Interviewer: How does a small helical binder cover exposed hydrophobic side chains when charged and polar groups lie right beside them?

Designer: That is the problem at this site on bacterial RNA polymerase subunit sigma-70. The structures are computed, and each effect on binding is a model's judgment of the interface, not a measurement.

Interviewer: The target is: MLLLAISANSKGDNRSTDLGRVERIRKGDKKAFEALFFEYHEQLSRFSNSITKSREFARDAVQDVFLKFWRNRKEIDIQVSVKVYLYQAVRNQSLNLLDKQKNQQRLRENFLSEIKSIRVEGFEESNLNTEQIELIKKVWETVNKMPERRRLVFELHRKHGFSYKEIAKILEITVKTVENHMSQALQYLRENIEINKLK

The starting binder is: MSAAERRQEYVEAFKIIIDVYIDLLEDAGGDDDREELEEFYRLAVRLAKNGLVDLVDPDDFPPDARPFAKAFLEALRRERDEDDD

Predicted complex (target, then binder):
């Protein structure tokens, strides 16, 4: 996890390494395929989970994307970046699974139970004090209350490190729409993180 | 949630506070903005005290924001070190 976070942030451009892996994968190199999977599967699962709200569906979506990638490896034409391609594929598969879930679900009521899973009362193994824990809880409560598209744009930018152009490609929206979502997300955070009431 | 996942959630929350502060700097033009800016600065200082500031890389921010993020993180480290007496 720490290595993955560092890798996502350190260079900002793994395009040549990933493209080399894809060429080897086309030739049937299983080790190159495993390397691609291990580099991306956790972050793709977190992204899919933010869409499907289900760890099981997220796992299925990511596994299905990589299975299809291997099966079709000789025919894959990646024009942008491998990372953007994988996120697009996972988004599309996640939406397919969500559509199936929506057909089965009438209404869900367990939204608030996800907030409690952050475990504010669990003793923090780090040296954070109660004020810091309450602040962190408030930040995430505020992010989780954003409208879904705005939250996804914000998370793709902040947690996954994509540029506005890349987010626009992943979500199939305009760069201007991404800019608007980001501006509104930051404004929402300003207005809803109530600093003075944490005293 | 694992201890590693909780730590990452804390680091990401801290980065979000920094994002808001930088956004406020870009918008700052009046006295009301200065008061809000100072409040978010103090919020960031509170989060910096337990080593979270050392886990944030300025390269985590958009290129045009990186100089501001670097300067801000350096200021937060100074605040932490002055309080550790």
């Amino acid at each position: 996890m720490l290595l993955l976070a560092i890798s996502a942030n350190s260079k900002g451009d793994n395009r040549s390494t990933d493209l080399g892996r894809v060429e080897r994968i086309r030739k049937g190199d299983k080790k190159a395929f495993e390397a691609l999977f291990f580099e991306y599967h956790e972050q793709l699962s977190r992204f899919s989970n933010s869409i499907t709200k289900s760890r099981e569906f997220a796992r299925d979506a990511v596994q299905d994307v990589f299975l299809k990638f291997w099966r079709n490896r000789k025919e894959i034409d990646i024009q942008v970046s491998v990372k953007v391609y994988l996120y697009q594929a996972v988004r599309n598969q996640s939406l397919n699974l969500l559509d199936k879930q929506k057909n089965q679900q009438r209404l869900r009521e367990n939204f608030l139970s996800e907030i409690k899973s952050i475990r504010v009362e669990g003793f923090e193994e780090s040296n954070l004090n109660t004020e810091q824990i309450e602040l962190i809880k408030k930040v995430w409560e505020t992010v989780n209350k954003m409208p879904e598209r705005r939250r996804l744009v914000f998370e793709l930018h902040r947690k996954h490190g994509f540029s506005y152009k890349e987010i626009a490609k992943i979500l199939e929206i305009t760069v201007k729409t991404v800019e608007n979502h980001m501006s509104q997300a930051l404004q929402y955070l300003r207005e809803n993180i109530e600093i003075n009431k944490l005293k | 949630m694992s201890a590693a996942e909780r730590r990452q959630e804390y680091v990401e929350a801290f980065k979000i506070i920094i994002d808001v502060y930088i956004d406020l700097l870009e918008d700052a033009g009046g006295d009301d903005d200065r008061e809000e800016l100072e409040e978010f600065y103090r919020l960031a200082v509170r989060l910096a005290k337990n080593g979270l500031v050392d886990l944030v890389d300025p390269d985590d921010f958009p290129p045009d924001a990186r100089p501001f993020a670097k300067a801000f993180l350096e200021a937060l480290r100074r605040e932490r070190d002055e309080d550790d007496d």

Residues we number above 100 are the target's, and the rest are the binder's. Is there any binding penalty from D19S/E36Y?

Designer: Yes, a predicted penalty. D19 in helix 1 forms a salt bridge with R158, and E36 in helix 2 forms one with R190. The mutant has no reliable pose. Removing those charges may be the cause, but neither replacement can be blamed individually.

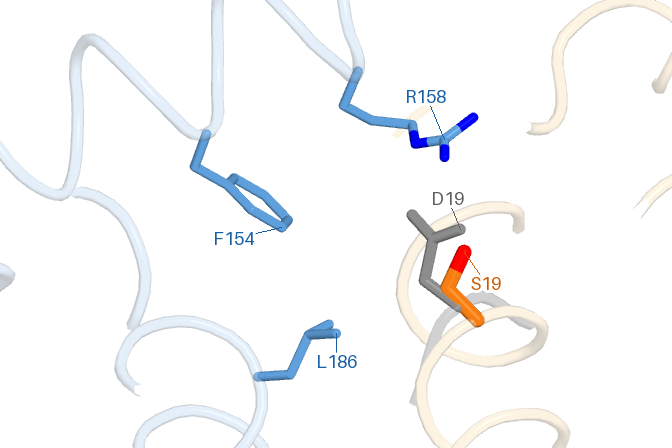
D19S overlaid on the earlier pose near F154, R158 and L186, with the old side chain gray, the new one orange and target residues blue. These views use one predicted model apiece and draw its polar contacts as dashes; a bond that most other predictions lack is treated as absent in the text.

Interviewer: In the model, does D27A tighten or loosen the complex?

Designer: Neither; the modelled complex is about as tight. Alanine gives up this helix 1 salt bridge with R190. D23 and E36 also pair with that arginine, which may make D27 dispensable.

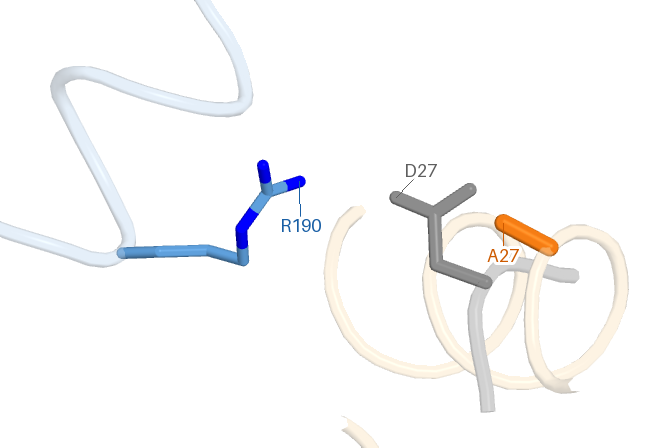
D27A beside target R190.

Interviewer: True or false: with P62F, the binder no longer binds as well as the running best.

Designer: False; it is predicted to bind about as well. The loop proline only grazes H157 and R158, whereas phenylalanine lies against H157, S163 and Y164. However, K15 now sits near R158, and repulsion may offset the added packing.

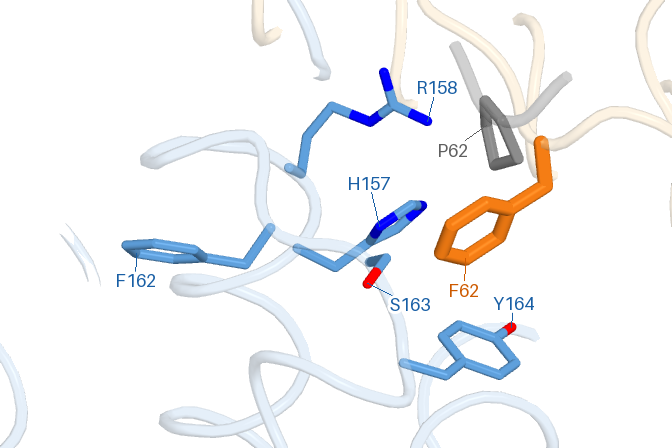
P62F with target H157, R158, S163 and Y164.

Interviewer: Does I16F carry a binding penalty?

Designer: It does, in the prediction. I16, on helix 1, nestles among V139, W140, F154 and L189. With phenylalanine the model finds no dependable placement, suggesting that the ring fits this hydrophobic pocket poorly.

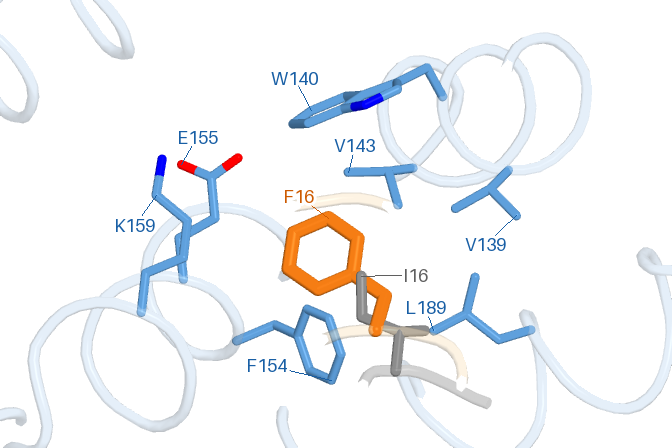
I16F among target V139, W140, F154 and L189.

Interviewer: Is the complex tighter or looser with L24W/E39W?

Designer: Much looser, as modelled. L24 in helix 1 rests on R190, while E39 in helix 2 touches I195 and hydrogen-bonds to N196. The mutant's pose is uncertain. Either tryptophan, or both, could be too bulky.

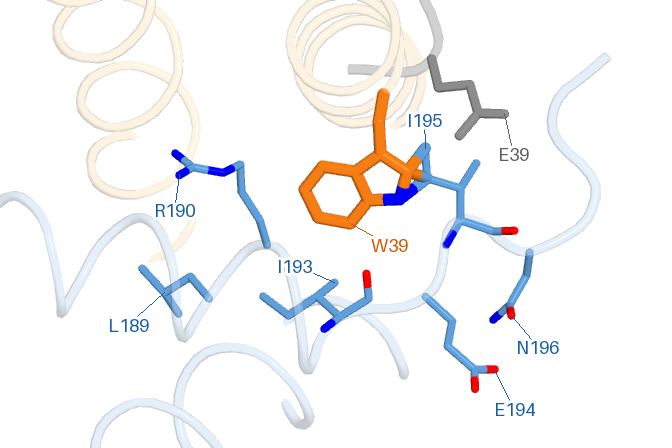
E39W near target R190, I195 and N196.

Interviewer: True or false: I16Y binds less well than the running best.

Designer: True, far less well by prediction. Isoleucine's fit against V139, W140, F154 and L189 again gives way to an unreliable pose. Tyrosine fares worse than phenylalanine, perhaps because it brings a hydroxyl into the pocket as well as a ring.

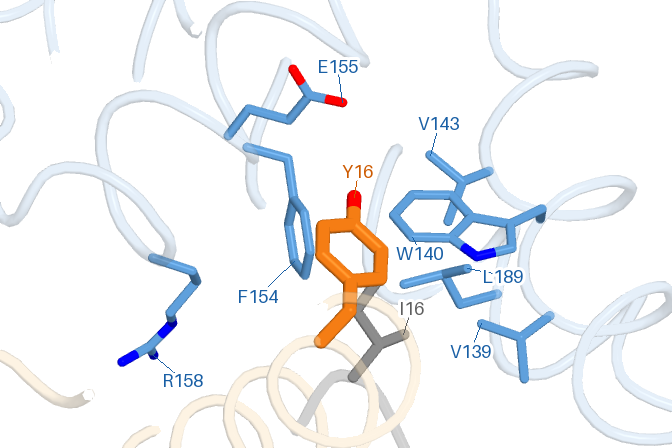
I16Y among target V139, W140, F154 and L189.

Interviewer: Any penalty from A13Y/R46K?

Designer: A large predicted one. A13 on helix 1 sits against I136, V139 and W140, and R46 on helix 2 has a backbone-mediated hydrogen bond with Q132. No convincing pose emerges. I suspect tyrosine crowds alanine's small space, though the lysine may contribute.

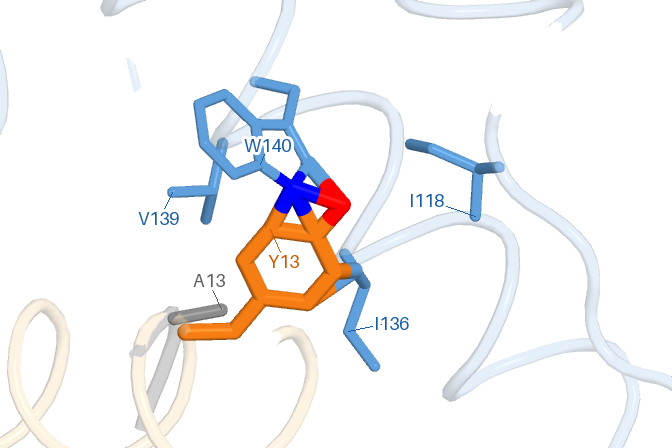
A13Y near target I136, V139 and W140.

Interviewer: Does D19K tighten or loosen things?

Designer: It greatly loosens the modelled complex. The salt bridge with R158 is no longer possible, and the binder has no trustworthy placement. Lysine probably repels the arginine that aspartate attracts.

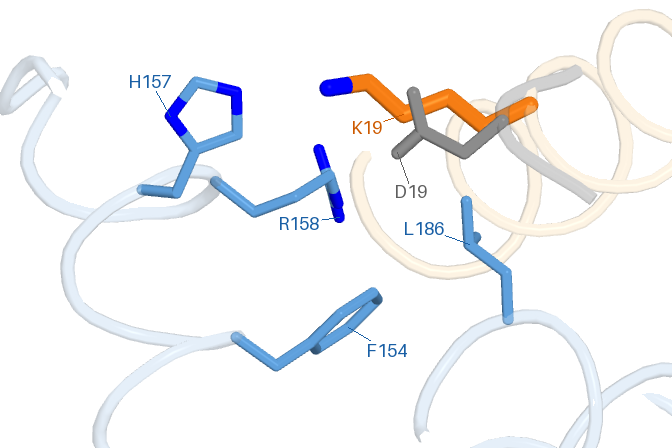
D19K near target F154, H157 and R158.

Interviewer: True or false: E39R falls short of the running best.

Designer: False; it is predicted to bind better, and becomes the running best. Position 39 trades its contacts with I195 and N196 for a hydrogen bond to the backbone of R190, while N50 loses touch with L128. Arginine's reach and hydrogen-bond donors plausibly suit an exposed backbone carbonyl.

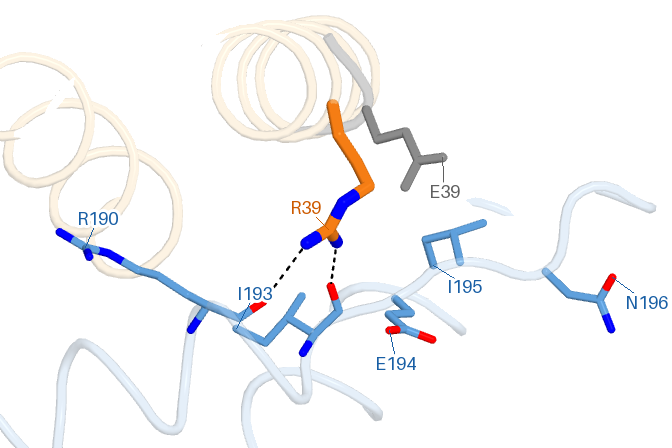
E39R with target R190, I193, E194, I195 and N196.

Interviewer: With R39 in place, does F40V cost any binding?

Designer: Yes, the model predicts a cost. F40 on helix 2 lies against R190 and I193. Valine makes no lasting contact, presumably because it is too short.

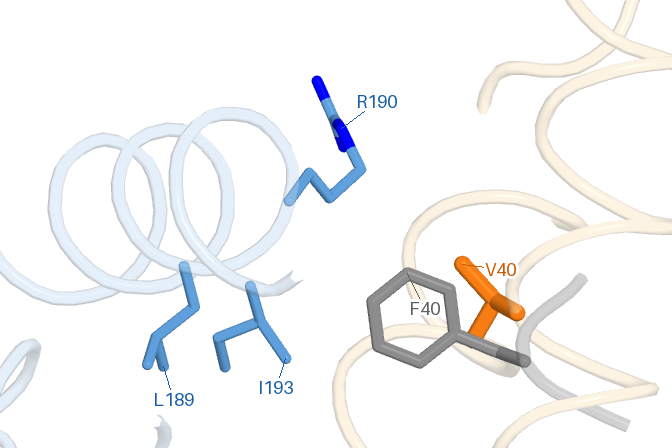
F40V near target R190 and I193.

Interviewer: And F40N, tighter or looser?

Designer: Looser, in the computation. Asparagine also loses the packing on R190 and I193, and N50 swaps its hydrogen bond with Q132 for contact with L128. Neither the hydrophobic nor the polar substitute matches the ring, so size probably matters here.

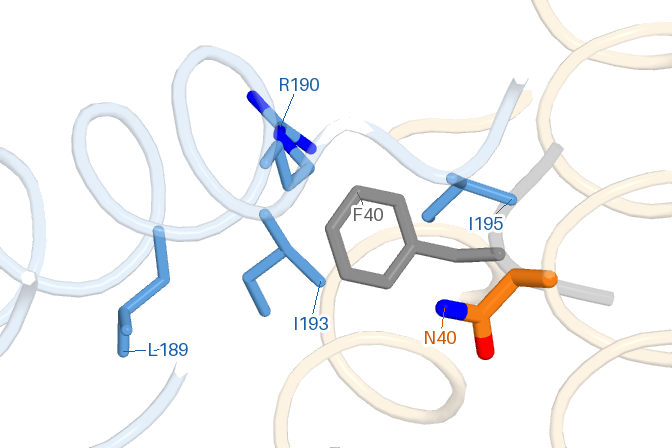
F40N near target R190, I193 and I195.

Interviewer: True or false: L43Q weakens binding relative to the running best.

Designer: False; predicted binding is about equal. Leucine at this helix 2 position touches L135 and I195, and glutamine keeps only L135. The spot seems to tolerate a polar tip, but the running best retains leucine.

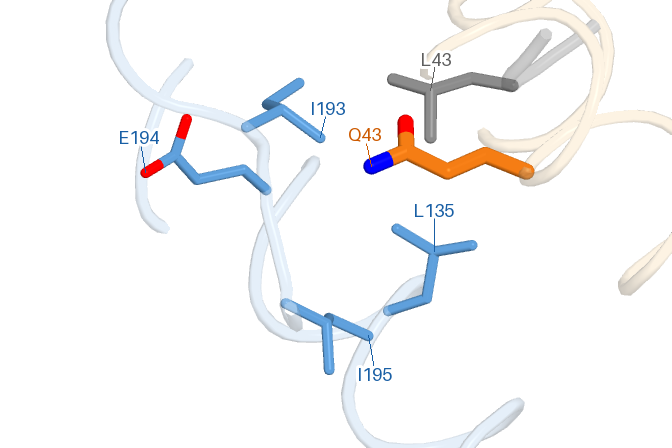
L43Q near target L135 and I195.

Interviewer: Is there a penalty for L43Q/R46L?

Designer: None; it's a predicted bonus, and both replacements are kept. Q43 again touches L135. L46 gives up arginine's salt bridge with E131 but packs against E131, Q132 and L135, retaining the backbone-mediated bond with Q132. L47 gains a similar bond, and R39 meets E194. Since L43Q alone changes little, R46L appears to supply the gain, at least alongside Q43, perhaps by covering nonpolar surface better.

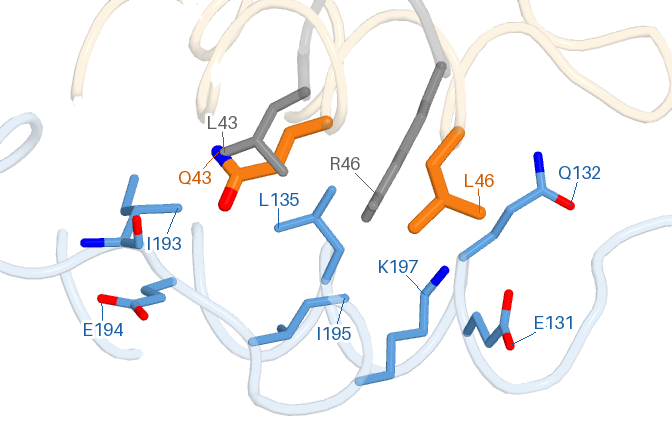
R46L and L43Q with target E131, Q132, L135 and I195.

Interviewer: Does E9L tighten or loosen that complex?

Designer: It tightens the modelled complex and is carried forward. E9, early in helix 1, has a backbone-mediated hydrogen bond with W140. Leucine preserves it and packs against both F111 and W140, aromatic surfaces that likely prefer hydrocarbon to carboxylate. Y10 also reaches F111, R6 pairs with E114, and P62 contacts H157.

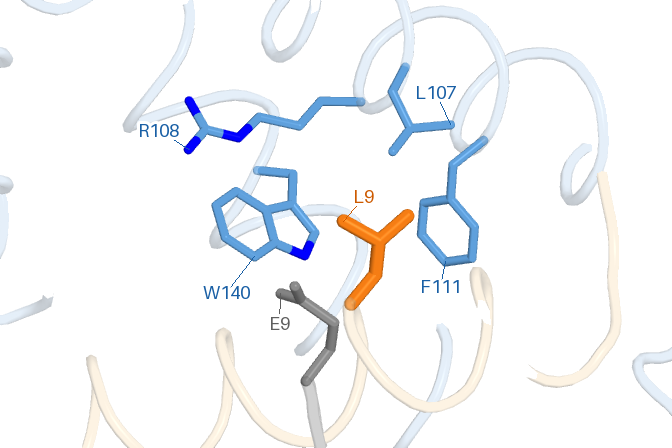
E9L near target F111 and W140.

Interviewer: True or false: with A28P, binding drops below the running best.

Designer: True, as predicted. Neither residue at this loop position holds a contact with the target, yet M1 and L9 lose F111, and R6 loses E114. Other contacts appear, including Y10 with I118. Proline's rigid backbone might shift helix 1, but local contacts don't explain the result.

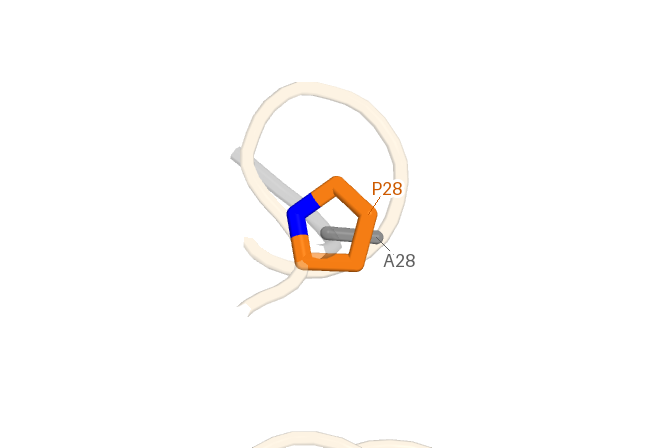
A28P, with no target residue close enough to draw.

Interviewer: Any binding penalty from E36S?

Designer: None predicted, and no bonus either, so E36 stays. By now the glutamate merely rests on R190, and serine lets go of it. The R6 salt bridge with E125 and the P62 contact with H157 also disappear, at little apparent cost.

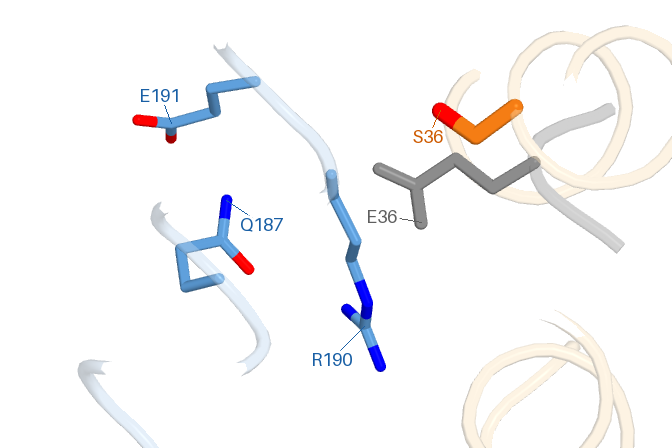
E36S near target Q187, R190 and E191.

Interviewer: Does N50Q make the complex tighter or looser?

Designer: Looser, according to the model. N50, in the loop after helix 2, hydrogen-bonds to Q132 and the backbone of N127. Glutamine touches N127, L128 and Q132 but makes neither bond, suggesting that its extra carbon misplaces the amide. L47 also loses its bond with Q132, and R6 and P62 part from E125 and H157.

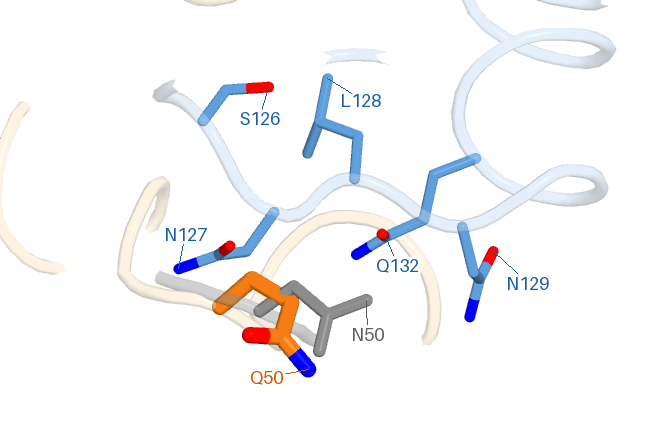
N50Q with target N127, L128 and Q132.

Interviewer: Which design comes out best overall?

Designer: The one carrying E9L/E39R/L43Q/R46L. It has a confident modelled interface and is predicted to bind far better than the start.

Its sequence is: MSAAERRQLYVEAFKIIIDVYIDLLEDAGGDDDREELERFYRQAVLLAKNGLVDLVDPDDFPPDARPFAKAFLEALRRERDEDDD

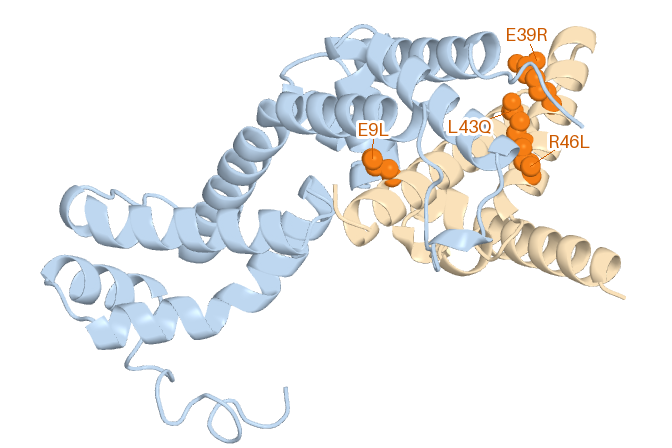
The final complex, with the target pale blue, the binder pale orange and side chains that differ from the start as orange spheres.

Interviewer: So what does this target want from a binder?

Designer: The predictions favor hydrophobic side chains sized to their sites. On helix 1, that means L9 against F111 and W140, I16 in the pocket by F154, and probably a small residue at 13. On helix 2, it means F40 over R190 and I193, and L46 by E131 and Q132, with glutamine acceptable at 43.

Among polar groups, they favor D19 facing R158, R39 reaching the target's backbone, and the short amide of N50 bonding to N127 and Q132. The acids at 27 and 36 each look dispensable. They argue against aromatic rings at 16, a positive charge at 19, proline at 28, small residues at 40, a longer amide at 50, and tryptophans at 24 and 39 together.